Designing a minibinder for a Magnetospirillum aberrantis FkbM family methyltransferase

This site on the FkbM family methyltransferase from Magnetospirillum aberrantis asks a binder to handle several kinds of chemistry at once. Aromatic and aliphatic side chains, many in loops, lie beside acidic groups, with arginines farther along the surface. Covering the nonpolar patches is favorable, but burying a neighboring charge without a partner carries a cost. All structures and binding outcomes described here come from computation, not measurement.

Target sequence: MTMHTRSGLACVSGHTFVADPLGEDSLVVDLGGAAGDFAETVNSWAGCRCHVVEAAPENVALIRETALVTKHHYAVGGVDGTARFAIAGQDSFHWGSVTALGDVPFTGEIEVPAITLDSLLRRVGADRVDLLKVDIEGAELAMFDTAGDDTLRRVAQITVEFHDFLDPAFKPAIERIKRRLAGLGFKVLVLTRRHHGDVLFVNQALVPVPAWRWWYWSVVVRYGRGLRRIAGRMFQSAA

Starting binder, 79 residues: MTRAEAVQILMLIRREFKRQMRQASKGERRAVVREYVRTMYAAHRKMQENGNEFFSEDEMDDYYDVDDFEDYYDYDDDD

The binder's first helix lies along target Phe85, Trp95, Glu137, Glu161 and Leu166, while its second flanks Trp95 to Leu101. Its acidic, tyrosine-rich C-terminal portion reaches target Arg193, Arg229 and the N-terminal region. Every change is made to the binder, and each mutant is built on and compared with the reference, the best design so far, which is initially the starting binder.

1. Gln20 to Arg, in the first helix, leaves predicted binding about the same. Both side chains rest against target Trp95, and the added charge finds no acidic partner. The two long polar residues appear to cover the indole comparably. Gln20 stays.

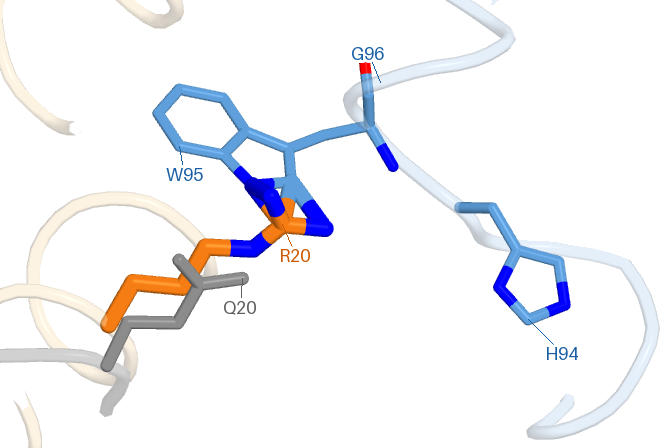
Gln20 to Arg near target His94, Trp95 and Gly96, with the old side chain gray, the new one orange and target residues blue. The close-ups each come from a single predicted structure, whose polar contacts are dashed; some don't hold up in repeat predictions, and the text doesn't count them.

2. With Gln8 to Arg, also in the first helix, the mutant ranks level with the reference. Glutamine lies against target Phe106, whereas arginine touches Ala86, hydrogen bonds to Thr107 and forms a salt bridge with Glu109. These polar bonds may only repay the lost aromatic contact and the cost of shedding water. The change is not kept.

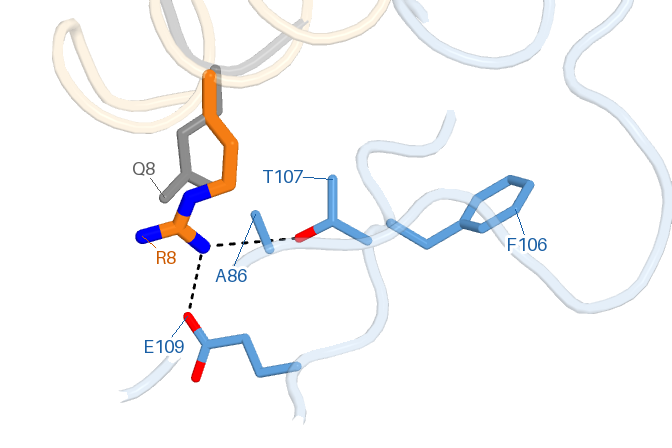
Gln8 to Arg with target Ala86, Phe106, Thr107 and Glu109.

3. Asp78 to Tyr, in the C-terminal tail, has no clear effect on predicted binding. Aspartate only grazes target Thr2, while tyrosine lies against His4 and adds a backbone hydrogen bond to it. Contacts between chain ends may be too mobile to contribute much. The reference is unchanged.

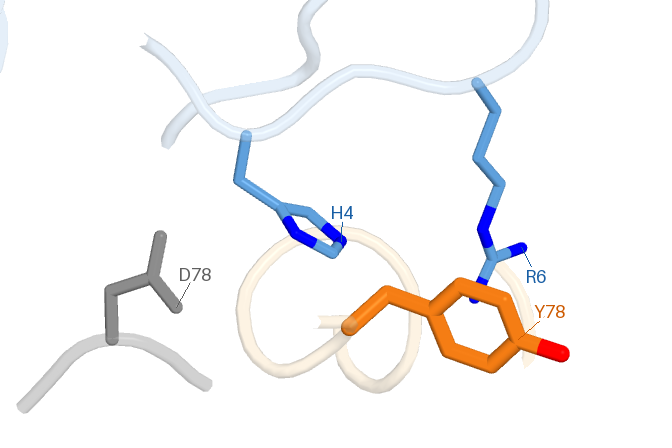
Asp78 to Tyr near target His4 and Arg6, with the old binder laid onto the new pose.

4. Combining Arg15 to Ala, Phe54 to Leu and Asp58 to Gln gives weaker predicted binding. In the first helix, Arg15 lies against target Phe85, hydrogen bonds to the Ala86 backbone and forms a salt bridge with Glu137, all of which alanine loses. Loop position 54 remains marginal to the interface, and position 58 in the third helix has no lasting contact in either form. Losing the arginine is the likeliest cause, though it is not isolated. The mutant is dropped.

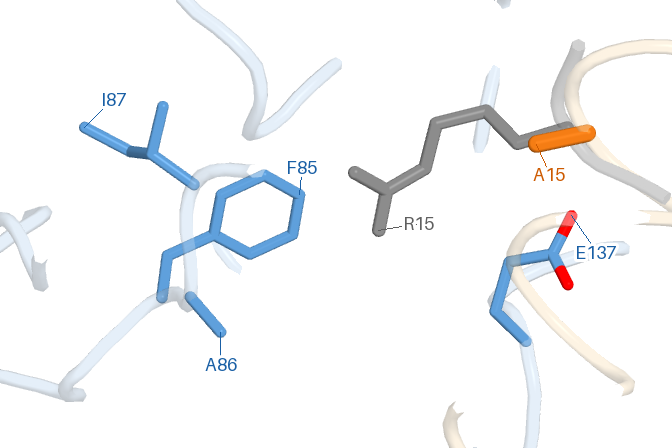
Arg15 to Ala with target Phe85, Ala86, Ile87 and Glu137.

5. Tyr63 to Asn, Asp68 to Trp and Tyr72 to Lys are together predicted to stabilize the complex. In the third helix, Asn63 gives up tyrosine's contacts with target Lys171, Arg194 and His195, but stays against Phe165 and hydrogen bonds to its backbone. In the fourth, Trp68 exchanges a salt bridge with target Arg229 for packing against that residue and Thr192. Lys72 leaves target Ser13, hydrogen bonds to the Gly14 and Gly197 backbones and lies beside Asp198, a setting well suited to an ammonium group. No single change can take the credit, and all three enter the new reference.

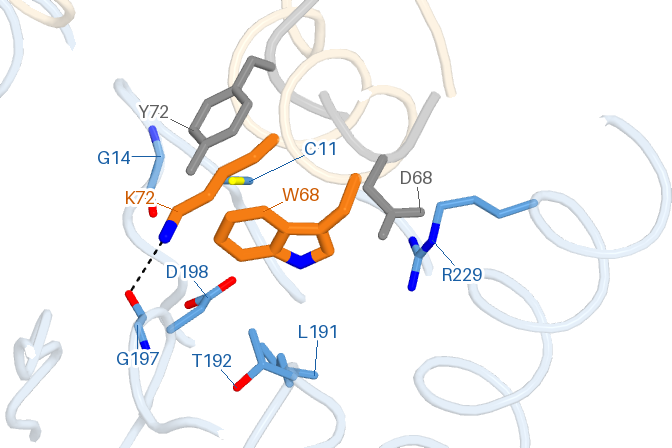
Tyr72 to Lys and Asp68 to Trp with target Gly14, Thr192, Gly197, Asp198 and Arg229.

6. Reverting Trp68 to Asp neither raises nor lowers the ranking appreciably. The ring's contacts with target Thr192 and Arg229 give way to a salt bridge with Arg225, and binder Asp65 loses its bridge to target Arg233. Since the gain survives without tryptophan, it probably comes from Asn63, Lys72 or both. Trp68 remains in the reference.

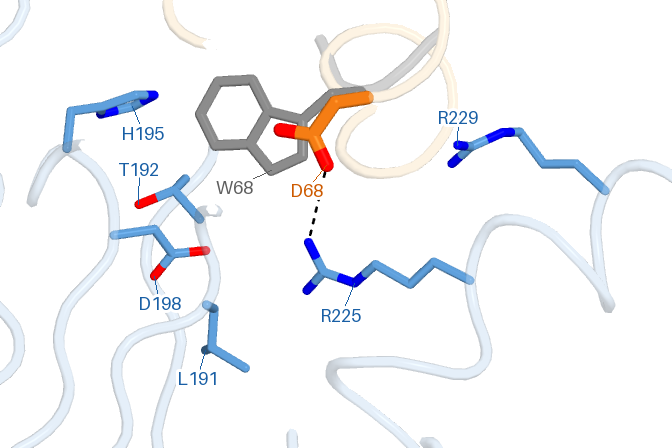
Trp68 to Asp with target Thr192, His195, Arg225 and Arg229.

7. Arg14 to His, in the first helix, ranks higher than the reference. A hydrogen bond to target Glu161 replaces the salt bridge, and contact with Phe165 persists. Binder Arg15 also settles against target Glu137 and Arg22 gains a salt bridge with Asp37, although Asn63 loses its backbone hydrogen bond and Asp65 its bridge to Arg229. A compact, mostly neutral ring may be easier to bury here, especially with binder Lys18 already supplying charge to Glu161. This mutant becomes the reference.

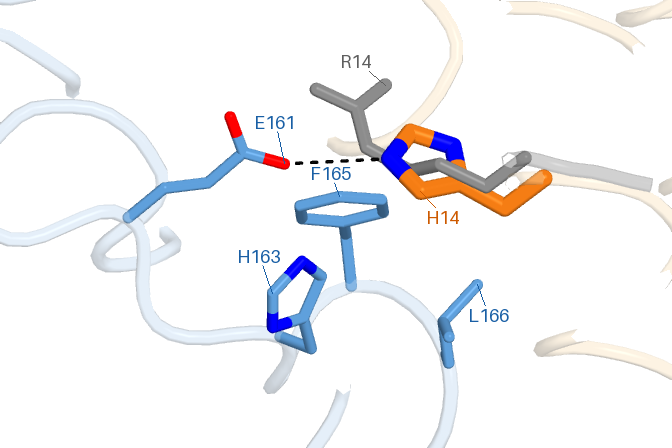
Arg14 to His with target Glu161, His163, Phe165 and Leu166.

8. For Ala43 to Val, in the second helix, predicted binding is essentially unchanged. Alanine only brushes target Leu101, and valine makes no consistent contact, so the added nonpolar bulk seems to cover nothing useful. Ala43 is retained.

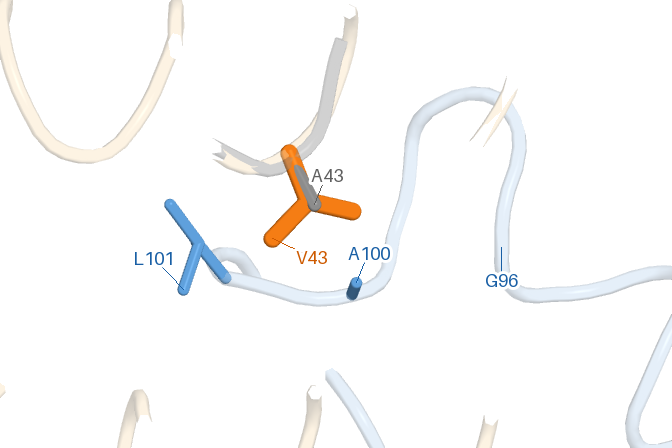
Ala43 to Val near target Gly96, Ala100 and Leu101.

9. Phe55 to Leu, in the loop after the second helix, ranks about even with the reference. Phenylalanine spans target Phe165 to Pro168, while leucine reaches only Pro168. Binder Leu10 and His44 lose touch with target Leu166, and binder Met11 gains Phe170. Such repacking may compensate for the smaller side chain. Phe55 stays.

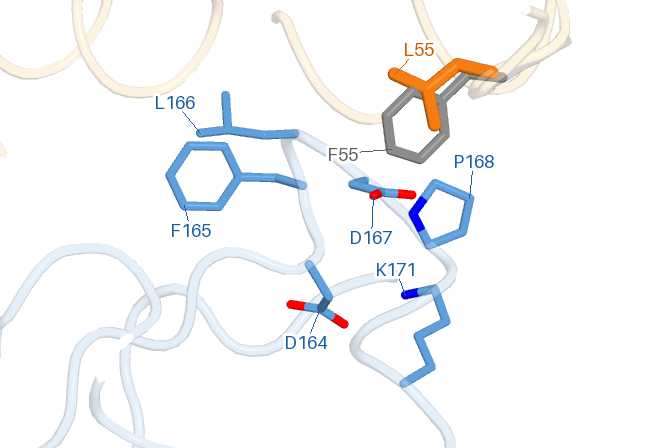
Phe55 to Leu beside target Asp164 to Pro168 and Lys171.

10. Phe54 to Leu on its own makes little difference to the ranking. Phenylalanine skims target Leu166 to Pro168, and leucine sits against Pro168, while binder Leu10 and His44 again lose Leu166. The change is not kept, but its neutrality supports Arg15 to Ala as the main liability in mutant 4.

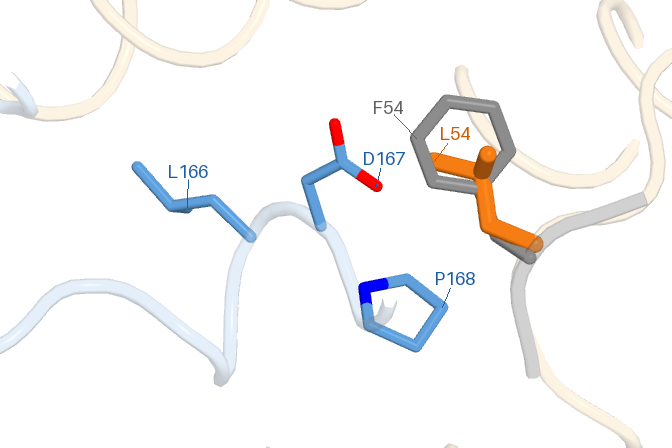
Phe54 to Leu with target Leu166, Asp167 and Pro168.

11. Met11 to Phe, Glu35 to Lys and Lys46 to Ala together leave predicted binding where it was. Phe11, in the first helix, keeps methionine's contacts with target Glu137, His163 and Leu166 and extends to Gly138 and Phe170. In the second helix, Lys35 loses target Trp95 and Ala46 loses Leu101. The pocket evidently has room for a ring, but gains and losses may cancel. None is adopted.

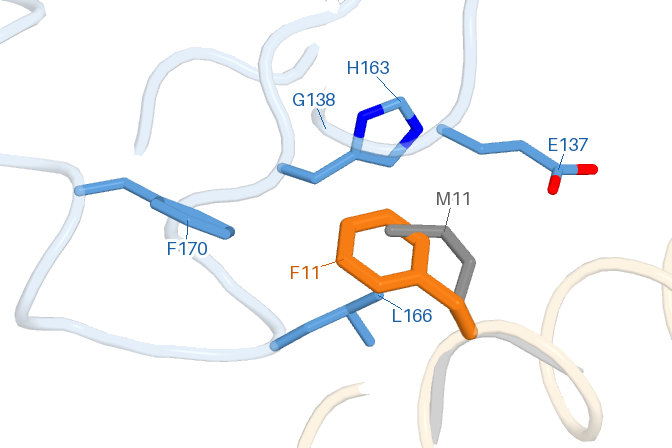
Met11 to Phe with target Glu137, Gly138, His163, Leu166 and Phe170.

12. The mutant with Met1 to Leu, Arg34 to Gln and Phe69 to Ile ranks alongside the reference. At the N-terminus, Leu1 makes firmer nonpolar contact with target Leu101. Position 34, in the second helix, has no regular partner either way, and Ile69, in the fourth, loses phenylalanine's contact with target Phe165. That aromatic pairing is either dispensable or offset here. The reference stands.

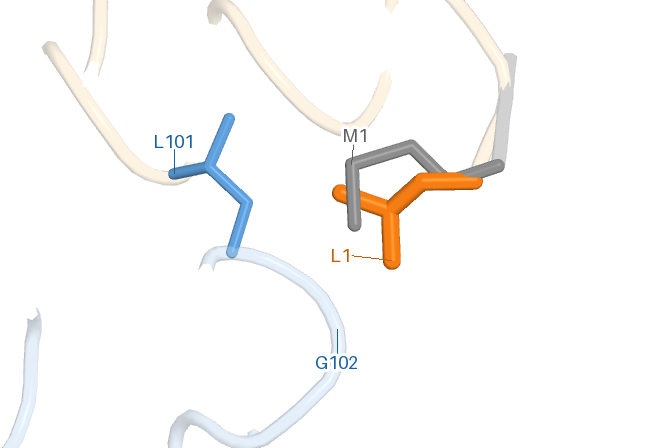
Met1 to Leu near target Leu101 and Gly102.

13. Ile13 to Val, in the first helix, is predicted neither to stabilize nor to destabilize the complex noticeably. The shorter side chain loses target Phe93 but holds Trp95 and Val98, which apparently suffices on this hydrophobic patch. Ile13 is retained.

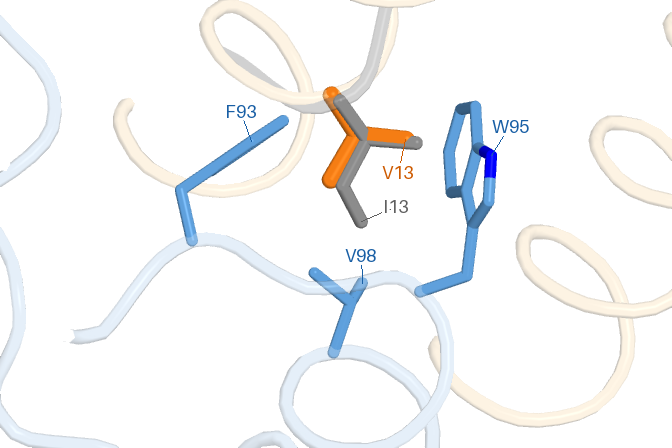
Ile13 to Val with target Phe93, Trp95 and Val98.

14. His44 to Arg, Phe54 to Leu and Phe55 to Ala produce a mutant that ranks lower. Arg44, in the second helix, keeps a hydrogen bond to the target Leu166 backbone and adds one to Phe165. Leu54 stays peripheral, and Ala55 touches only Pro168. Leucine at 55 has that same reduced reach without penalty, so those lost contacts alone do not explain the drop. Alanine may leave a cavity, or arginine may be costly to bury. The changes are discarded.

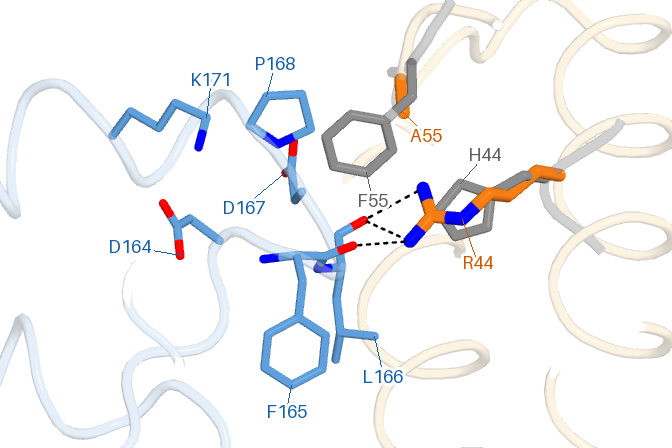
Phe55 to Ala and His44 to Arg beside target Asp164 to Pro168 and Lys171.

15. With Met1 to Pro, Ala43 to Leu and Lys46 to Gln, predicted binding holds steady. Pro1 meets target Leu101, and from the second helix Leu43 reaches Val98, Ala100 and Leu101. Gln46 adds target Ala100 and a hydrogen bond to the Leu101 backbone. The contacts do not explain why this fuller coverage brings no gain, although binder Ile9 loses target Phe106 and Leu10 loses Leu166. Nothing is carried forward.

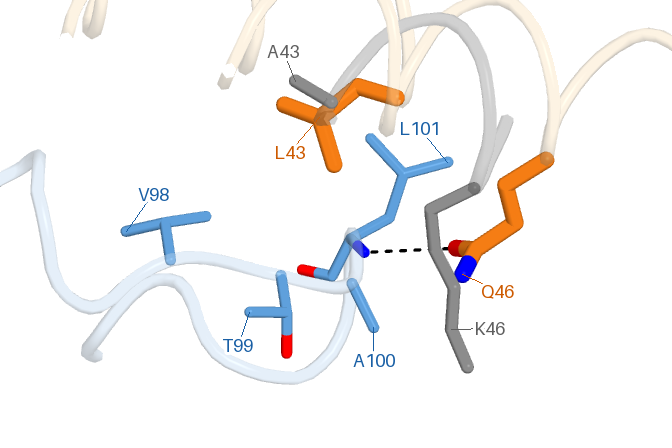
Lys46 to Gln and Ala43 to Leu with target Val98, Thr99, Ala100 and Leu101.

16. Asn63 to Ile, in the third helix, scarcely moves the ranking. Isoleucine keeps contact with target Phe165 and adds His195, while binder Tyr64 loses its packing against Phe165. Asparagine's amide therefore seems unnecessary, which leaves Lys72 or the removal of Tyr63 as plausible sources of the gain in mutant 5. Asn63 stays.

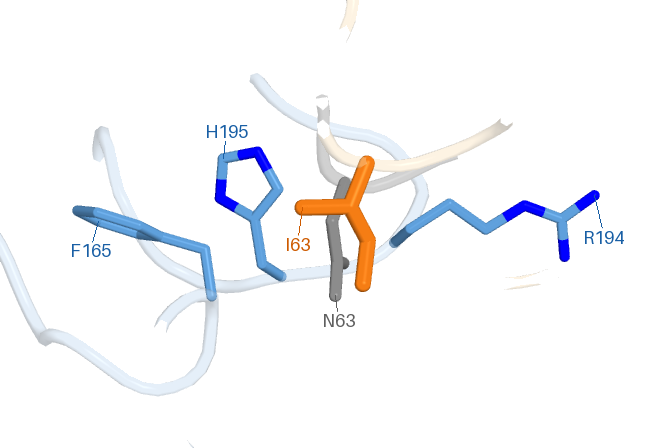
Asn63 to Ile with target Phe165, Arg194 and His195.

17. Phe69 to Asp, Asp71 to Leu and Asp78 to Ile make predicted binding far weaker. In the fourth helix, Asp69 loses target Phe165 and Leu71 lies against Arg228 and Arg229, while Ile78 in the tail shifts from Thr2 to Met3 and Trp45. Binder Trp68 loses target His195 and Gly197, and Lys72 loses its hydrogen bond to Gly14. Mutant 12 tolerates losing the ring at 69, so placing a charge in that nonpolar spot is a likelier problem. Removing acids near the target's arginines or displacing the tail could also contribute. The mutant is rejected.

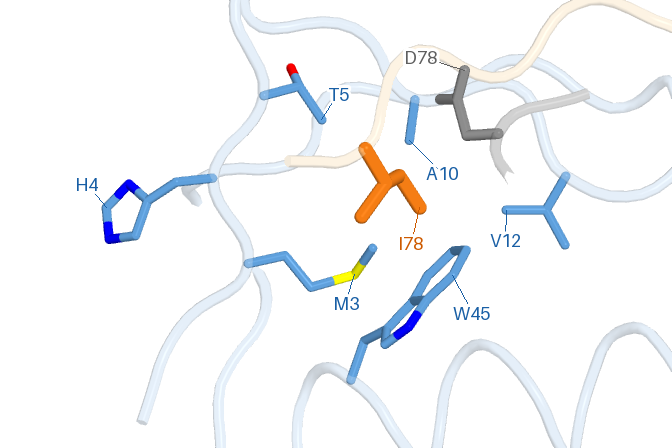
Asp78 to Ile near target Met3, His4 and Trp45, with the old binder laid onto the new pose.

18. Phe55 to Tyr, Trp68 to Asp and Tyr75 to Asp yield predicted binding comparable to the reference. Tyr55 keeps most of phenylalanine's contacts, reaches target Lys171 and hydrogen bonds to the Asp164 backbone. Asp68 gives up tryptophan's broad packing, and Asp75, in the tail, leaves target Ser13. Binder Asp71 gains a salt bridge with target Arg228, while Tyr73 loses Glu161. New polar bonds may balance the lost ring contacts. The reference is unchanged.

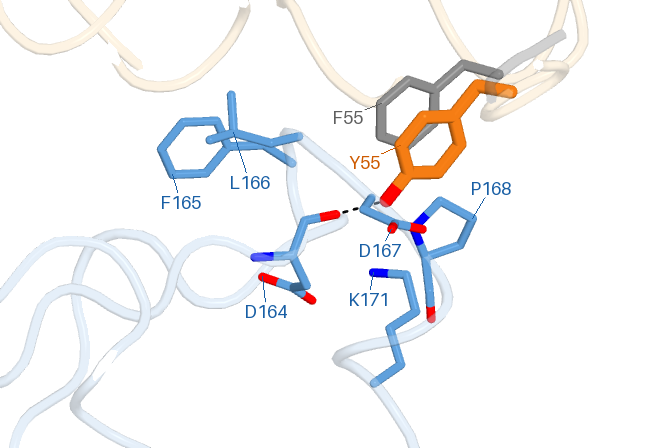
Phe55 to Tyr beside target Asp164 to Pro168 and Lys171.

The best design overall is mutant 7, carrying Arg14 to His, Tyr63 to Asn, Asp68 to Trp and Tyr72 to Lys. It ranks higher than the starting binder, and its interface is predicted with confidence.

Final sequence: MTRAEAVQILMLIHREFKRQMRQASKGERRAVVREYVRTMYAAHRKMQENGNEFFSEDEMDDNYDVDWFEDKYDYDDDD

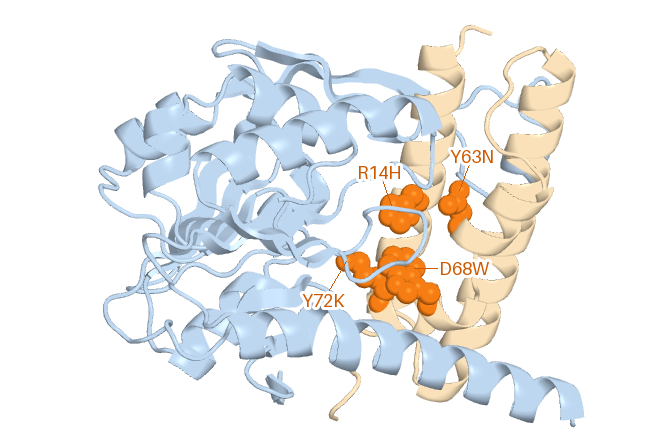
The whole final complex, with the target pale blue, the binder pale orange and side chains that differ from the start shown as orange spheres.

The predictions favor a first helix that meets the target's acids with well-fitted polar groups: histidine at binder position 14 between Glu161 and Phe165, arginine at 15 for Glu137 and the Ala86 backbone, and, though never varied, lysine at 18 for Asp135 and Glu161. Only the histidine's benefit is isolated. Nonpolar side chains complete this face, with methionine or phenylalanine at 11 beside target Leu166, and isoleucine or valine at 13 against Trp95 and Val98.

Farther along the binder, the predictions favor a sizable hydrophobic or aromatic residue at 55, an uncharged residue smaller than tyrosine at 63, and a nonpolar one at 69. Lysine suits position 72, where in the final model it bonds to the target Gly14 and Gly197 backbones and pairs with Glu161. Position 68 accepts tryptophan or aspartate, and extra contacts from 8, 43, 46 or 78 bring no evident gain. The changes to avoid, all inferred from combined mutants, are truncating Arg15, pairing Ala55 with Arg44, and placing an acid at 69 while making 71 and 78 hydrophobic.